# A nanobody against a Halovenus repeat protein

The target is a tetratricopeptide repeat-containing protein from Halovenus, possibly a single domain of it. The site is a mostly helical surface mixing charged, aromatic and small nonpolar side chains.

Target sequence: MSHDSPPDVTAVLGQLLSAGQQAAEDGDTETALSTVESAERVISNKVPNEHERKRLLHGCQRVRAHLGPDGTGDGAVAAEYLAAMERQVGEE

Starting nanobody: QVQLQESGGGLVQPGGSLRLSCAASGDVFTITEMGWYRQSPGKQRELVATIDSAGYKFHVYSVKGRFTISRENAKNAWYLQMNSLKPEDTGVYYCHALLRGARQSWGQGTQVTVSS

Folding the sequences together gives this model.
Amino acid sequence: MSHDSPPDVTAVLGQLLSAGQQAAEDGDTETALSTVESAERVISNKVPNEHERKRLLHGCQRVRAHLGPDGTGDGAVAAEYLAAMERQVGEE
Amino acid sequence: QVQLQESGGGLVQPGGSLRLSCAASGDVFTITEMGWYRQSPGKQRELVATIDSAGYKFHVYSVKGRFTISRENAKNAWYLQMNSLKPEDTGVYYCHALLRGARQSWGQGTQVTVSS
């Protein structure tokens, strides 16, 4: 069983996190929230390493907390979180 | 409302250390996450580290292993221990509180300068 995420999963997560960051920066917090939810599904279903999966899911939870339940929160801080997470996809 | 006050910034040589402090007052029990953010001249503000109410810590890759966020609940204070400082760590460091309901509060910032 692979300890690291497959390269295609890493690429998809990077793309989702980057897209979420852009939406949040643009003030489209509803799209940012939907994109984070998509990232959560990919992480849950495709990231085999338990430590990496928990870390990534926790990051997504923090992003959702910043965005608010219906995307009513501040997108700027959420975007900073998403940028940090995107840089860490596939890292230890 | 929550008020945040940073301290501990300064001028330090590369390789040196600083400890930033953030004191919170007001409705501090509404805080669900504390974080440190930084902004270098001419760059966008970026996340450095966070700690949530359960004590889970997140550090961005560029500071992992060098910076450590921590909390002292008895004093409603949060800290950023910064070791092995590099010139690229230079910037204004802001304490940030996420409150229930996705509300937030910012400190006024403390300058950190890493220069030969």

None of these binders has been made or assayed, so every structure and binding effect is computed. Numbering runs sequentially along each chain, without an antibody scheme. Mutations are always in the binder, and each candidate is compared with its parent, the best design so far.

## CDR contacts around target H58, H66 and Y81

D52 in CDR2 hydrogen-bonds to target H58, and L98 in CDR3 rests against target A65 and H66. What do D52E and L98Y do?

Prediction: Binding is much weaker, with no reliable placement of the nanobody. Both side chains grow, so crowding is a possible cause.

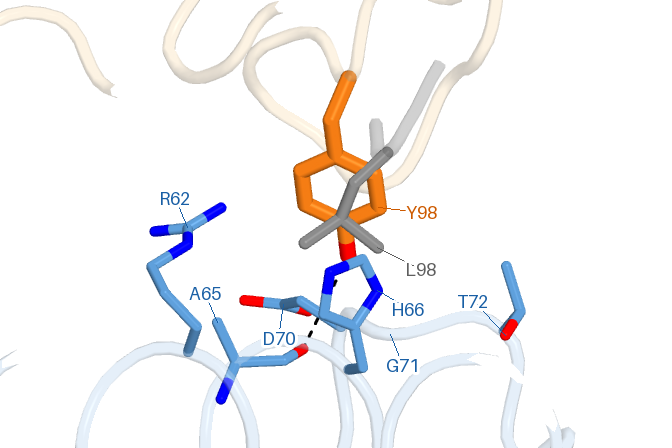
L98Y near target R62, A65 and H66, with the old side chain gray, the new one orange and target residues blue. Each close-up shows one of several predicted models, with close polar atoms joined by dashes; a bond that most other predictions lack is treated as absent in the text.

In CDR2, T50 touches and hydrogen-bonds to target Y81, while A54 has no lasting contact. How does T50S with A54G fare?

Prediction: Binding is stronger, and this candidate becomes the parent. S50 keeps the hydrogen bond without the packing, and G54 still lacks a steady partner. A smaller hydroxyl side chain may fit more easily, or glycine may relax the loop.

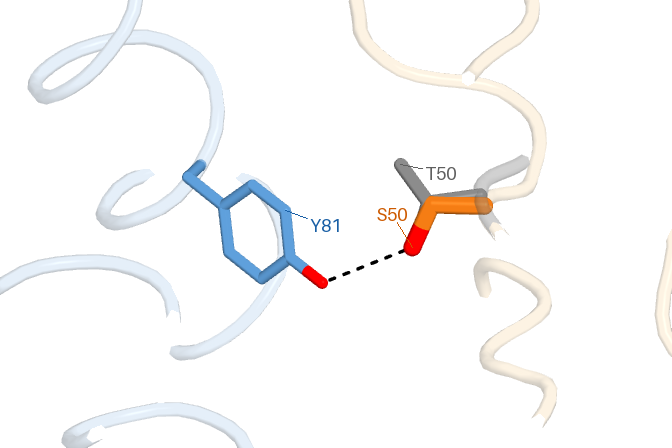
T50S beside target Y81.

E33 in CDR1 forms a salt bridge with target R62 and a hydrogen bond with H66, while binder S50 bonds to target Y81. What follows from E33W and S50F?

Prediction: Binding weakens greatly, and no dependable complex emerges. Bulky rings probably fit poorly where a carboxylate and a hydroxyl had polar partners.

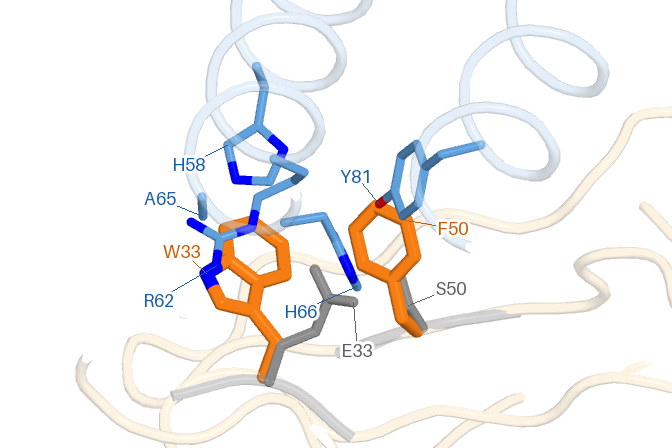
E33W and S50F, laid onto the parent's pose, near target R62, H66 and Y81.

Y56 in CDR2 lies against target H58, and binder L98 against target A65 and H66. What is the effect of Y56L with L98Q?

Prediction: The candidate binds much more weakly, and its position is uncertain. Losing either the ring at 56 or the nonpolar surface at 98 could be responsible.

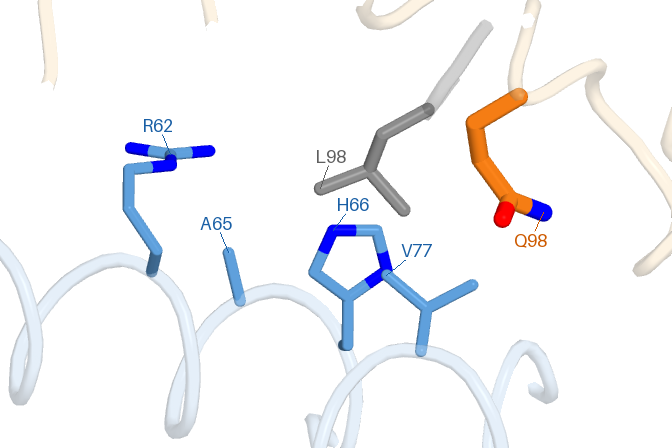
L98Q near target A65, H66 and V77.

Binder Y56 contacts target H58, and H59 in CDR2 makes a backbone hydrogen bond to target Q88. What happens with Y56R and H59E?

Prediction: Binding strengthens, and both mutations carry forward. R56 still meets target H58 and adds a hydrogen bond to the backbone of target K54, while E59 keeps the Q88 bond. Binder E46 gains a salt bridge with target R87 and binder F58 gains packing with target G59 and M85, though D52 loses its bond to target H58. Arginine's reach may help, but neither mutation is tested alone.

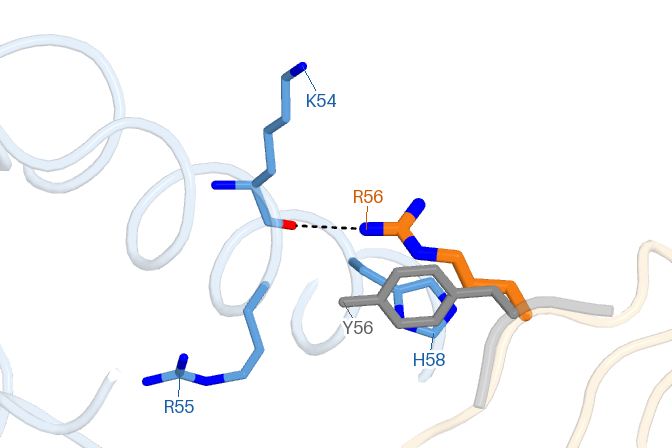
Y56R beside target K54, R55 and H58.

## CDR2 and the CDR3 edge

K57 in CDR2 only grazes target H58, and L99 in CDR3 has no steady contact. How do K57A and L99R affect binding?

Prediction: It is weaker. A57 brushes target H58 and R62, and R99 finds no lasting partner. Binder R45 loses its salt bridge with target E80, which may outweigh new hydrogen bonds to target R62 and R87. Contacts at the mutated positions do not explain the result.

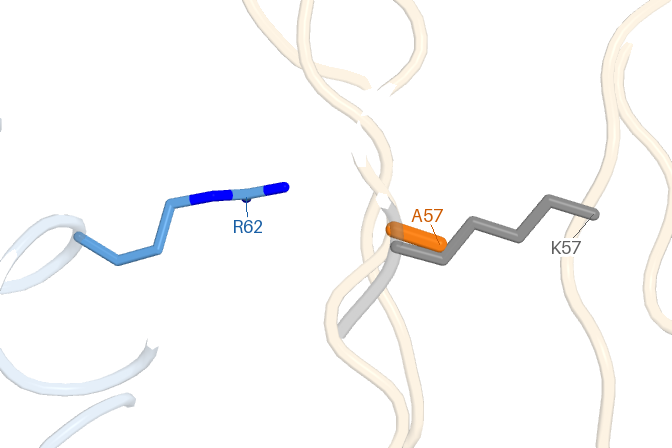
K57A near target R62.

F58 in CDR2 nestles among target H58, G59, Y81 and M85, and Q104 in CDR3 touches and hydrogen-bonds to target D74. What comes of F58V with Q104Y?

Prediction: Far weaker binding results, without a trustworthy pose. Valine probably cannot cover the same patch as phenylalanine, though Y104 may contribute.

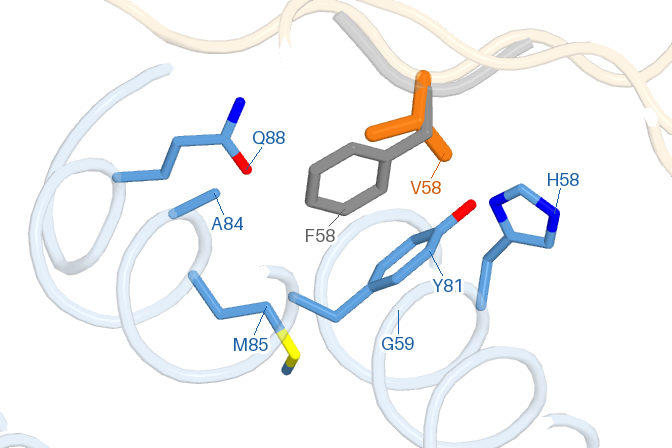
F58V, laid onto the parent's pose, among target H58, G59, Y81 and M85.

With binder K57 skimming target H58 and binder Q104 bonded to target D74, what do K57A and Q104R do together?

Prediction: The candidate binds more strongly and is the new parent. A57 lightly contacts target H58 and R62. R104 lies against target V77 and forms a salt bridge with target E80, which loses binder R45 but gains a hydrogen bond from binder Y37. Because K57A also appears in a weaker candidate, the new charge pair is the likelier explanation, though it is not isolated.

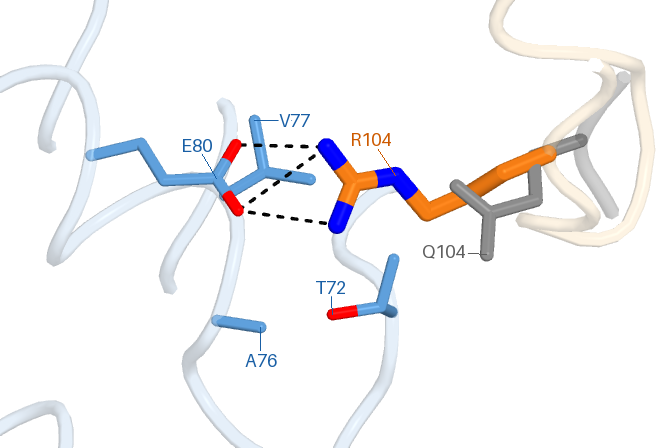
Q104R near target V77 and E80, with the old binder laid onto the new pose.

## Facing target H58, Q88 and E80

Binder R56 leans on target H58, and E59 holds the backbone bond to target Q88. How does R56K with E59H compare?

Prediction: Binding is much weaker, and the pose moves. K56 retains the H58 contact and makes a backbone hydrogen bond to target R62, but H59 has no steady contact. Positive charge alone may be insufficient at 56, or glutamate may matter at 59.

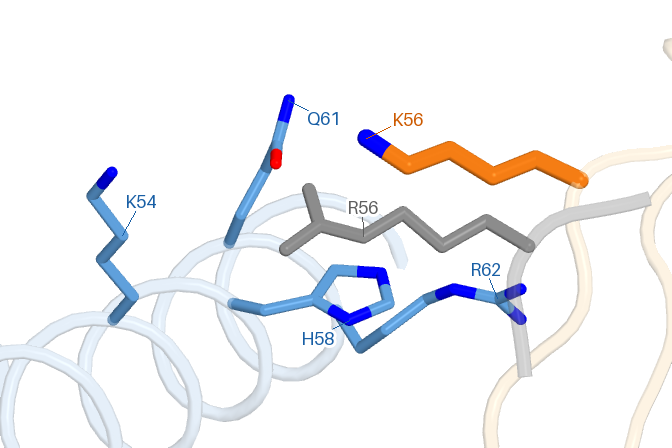
R56K near target K54, H58 and R62.

Binder R56 touches target H58, while A102 in CDR3 sits against target T72. What about R56Y with A102N?

Prediction: A large drop in binding follows. Y56 still touches H58 and N102 hydrogen-bonds to T72, but the nanobody shifts, losing hydrogen bonds from its Y37 and L47 to target E80 and R87. Local contacts may survive at the expense of the overall fit.

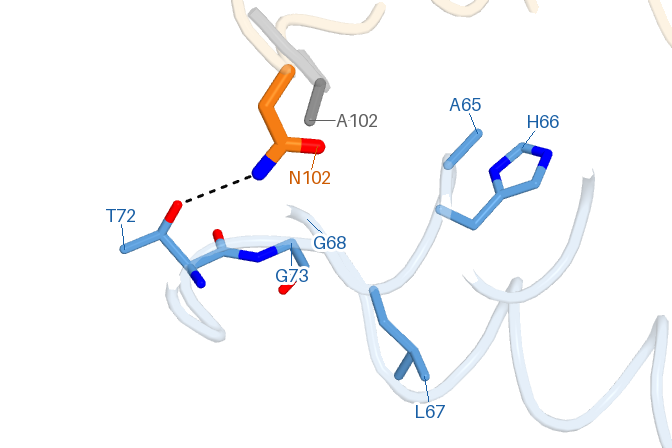
A102N near target H66, T72 and G73, with the old binder laid onto the new pose.

Binder E59 bonds through its backbone to target Q88, and binder R104 engages target V77 and E80. What do E59A and R104E bring?

Prediction: Binding is far weaker, and the arrangement is unresolved. A backbone bond could in principle survive alanine, so repulsion between E104 and target E80 is a plausible cause.

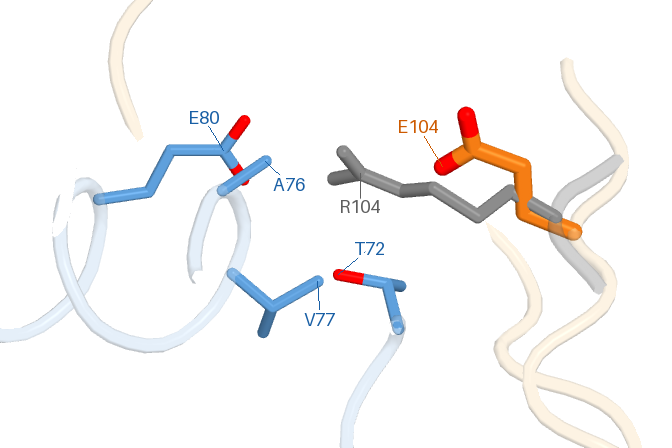
R104E, laid onto the parent's pose, near target V77 and E80.

Binder R56 contacts target H58, and binder R104 contacts target V77 and E80. What if the candidate carries R56S and R104S?

Prediction: It binds much more weakly. In a shifted pose, S56 and S104 only skim target H58 and D74, respectively. Serine seems too short to replace arginine and offers no charge to target E80.

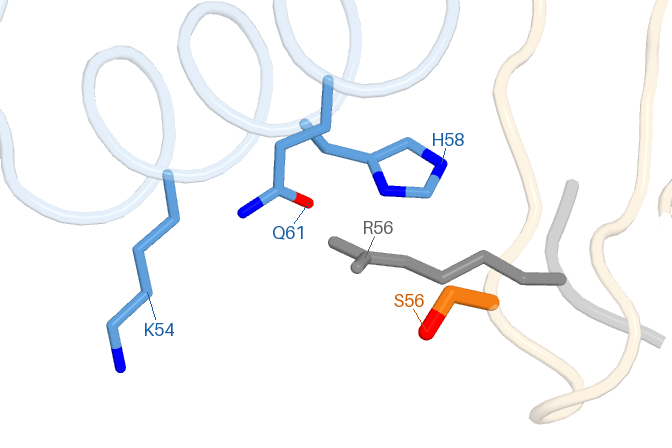
R56S near target K54, H58 and Q61.

Binder R56 rests on target H58, and A57 grazes target H58 and R62. How do R56K and A57K fare?

Prediction: Binding weakens sharply. K56 keeps the H58 contact and K57 brushes the same residue, yet the pose shifts and binder S50 loses its bond to target R62. Both K56 candidates lose ground, suggesting a role for arginine's flat guanidinium group, though each carries another mutation.

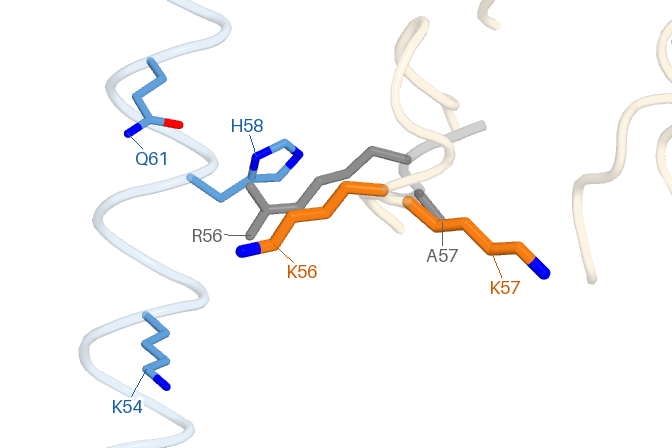
R56K and A57K near target K54, H58 and Q61.

## Around target R62 and H58

In this parent, D52 only brushes target R62, as binder L98 does target H66 and T72. What is the outcome of D52E with L98S?

Prediction: Binding is weaker. E52 gains packing and a salt bridge with target R62, and S98 skims target H66 and V77. However, binder S50 and L47 lose hydrogen bonds to target R62 and R87, so the added bridge may disturb an existing network.

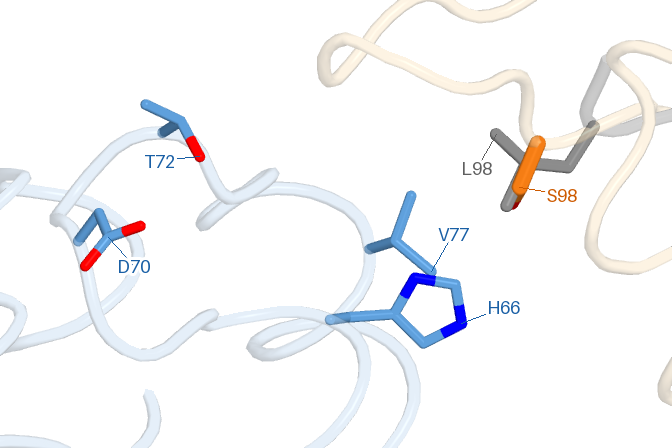
L98S near target H66, T72 and V77.

Binder S50 now hydrogen-bonds to target R62 and Y81, and the E59 backbone to target Q88. What do S50L and E59M do?

Prediction: Much weaker binding follows, with no credible placement. Leucine adds bulk and removes the hydroxyl, a likely cost that cannot be separated from that of E59M.

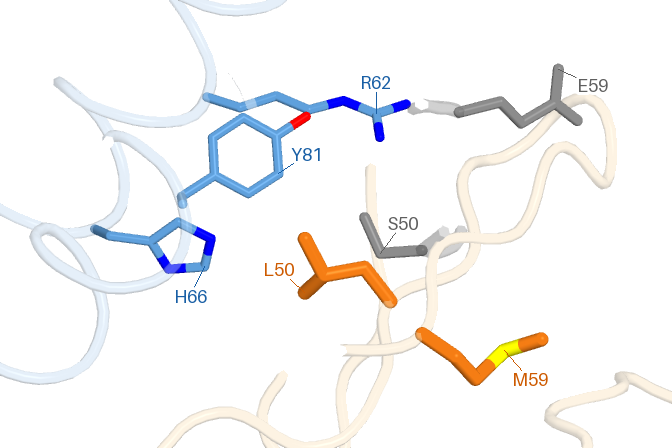
S50L and E59M, with target R62, H66 and Y81.

Binder S50 bonds to target R62 and Y81, while its neighbor I51 scarcely reaches R62. How does S50Y with I51V compare?

Prediction: Binding is far weaker, and the pose is unreliable. Tyrosine carries its hydroxyl much farther out than serine does. Together with the phenylalanine and leucine candidates, this suggests limited room at 50.

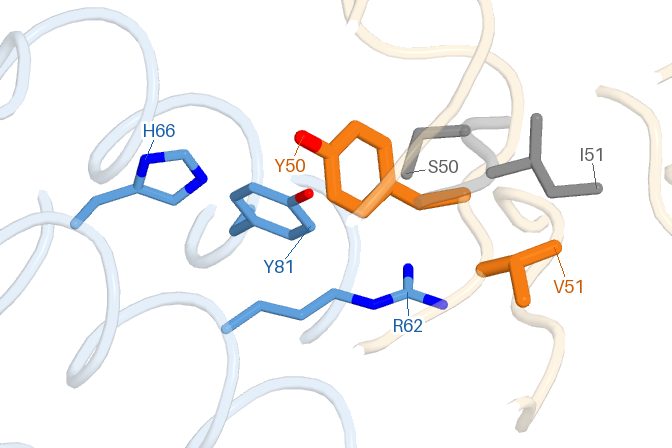
S50Y and I51V near target R62, H66 and Y81.

Binder R56 and A102 sit against target H58 and T72, respectively. What results from R56Y with A102G?

Prediction: The candidate binds far more weakly. Y56 keeps its contact, G102 has no steady one, and the shifted binder loses the salt bridge from its E46 to target R87. Both returns to tyrosine move the pose, hinting that R56 helps set the orientation.

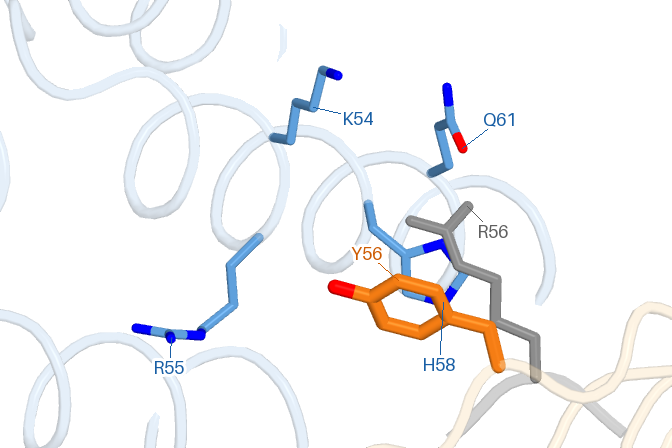
R56Y near target K54, R55 and H58.

Binder I51 lightly touches target R62, and binder R56 lies against target H58. What happens with I51R and R56L?

Prediction: Binding falls steeply. R51 finds no stable partner, and although L56 contacts H58, the nanobody moves and its Y37 loses the bond to target E80. Charge at the usually buried position 51 may disturb CDR2, or leucine may be a poor substitute at 56.

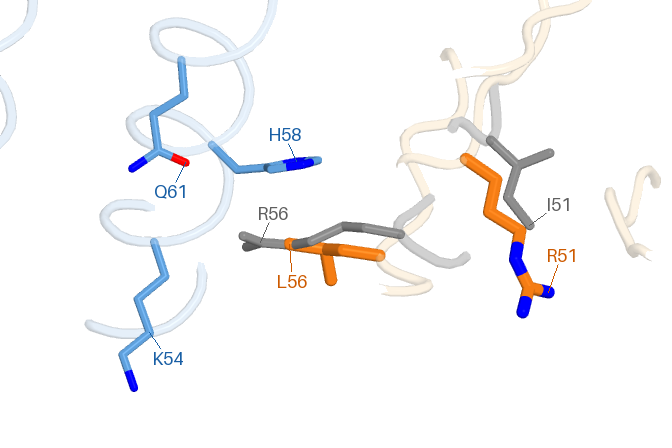
R56L and I51R, with target K54, H58 and Q61.

## The whole interface

The best design carries T50S, A54G, Y56R, K57A, H59E and Q104R. Its predicted binding is much stronger than that of the start, and its interface is modelled with confidence.

Final sequence: QVQLQESGGGLVQPGGSLRLSCAASGDVFTITEMGWYRQSPGKQRELVASIDSGGRAFEVYSVKGRFTISRENAKNAWYLQMNSLKPEDTGVYYCHALLRGARRSWGQGTQVTVSS

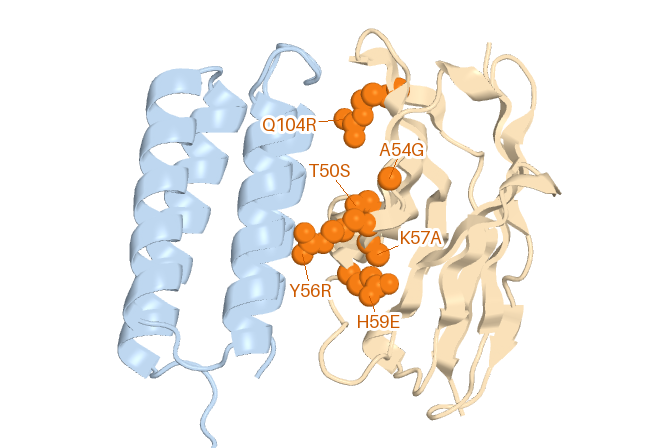
The final complex, with the target pale blue, the binder pale orange and side chains that differ from the start as orange spheres.

The predictions favor a polar center, with an acidic residue at binder position 33 and a small hydroxyl at 50, both engaging target R62 and Y81. Beside them, an aromatic ring at binder 58 covers target G59, Y81, A84, M85 and Q88. Arginine is preferred at 56, against target H58, and at 104, against target V77 and E80. Binder E59 supplies a backbone bond to target Q88, and the small A102 meets target T72. The framework also carries the interface: Y37 and E46 pair with target E80 and R87, while binder L47, V60 and Y61 add packing.

The predictions disfavor bulk at 33 or 50, a smaller side chain at 58, an acidic or short one at 104, and replacing R56, even with lysine. Because the mutations come in pairs, these preferences remain inferences. Overall, they favor preserving the framework's fit and the existing hydrogen-bond network over adding an isolated contact.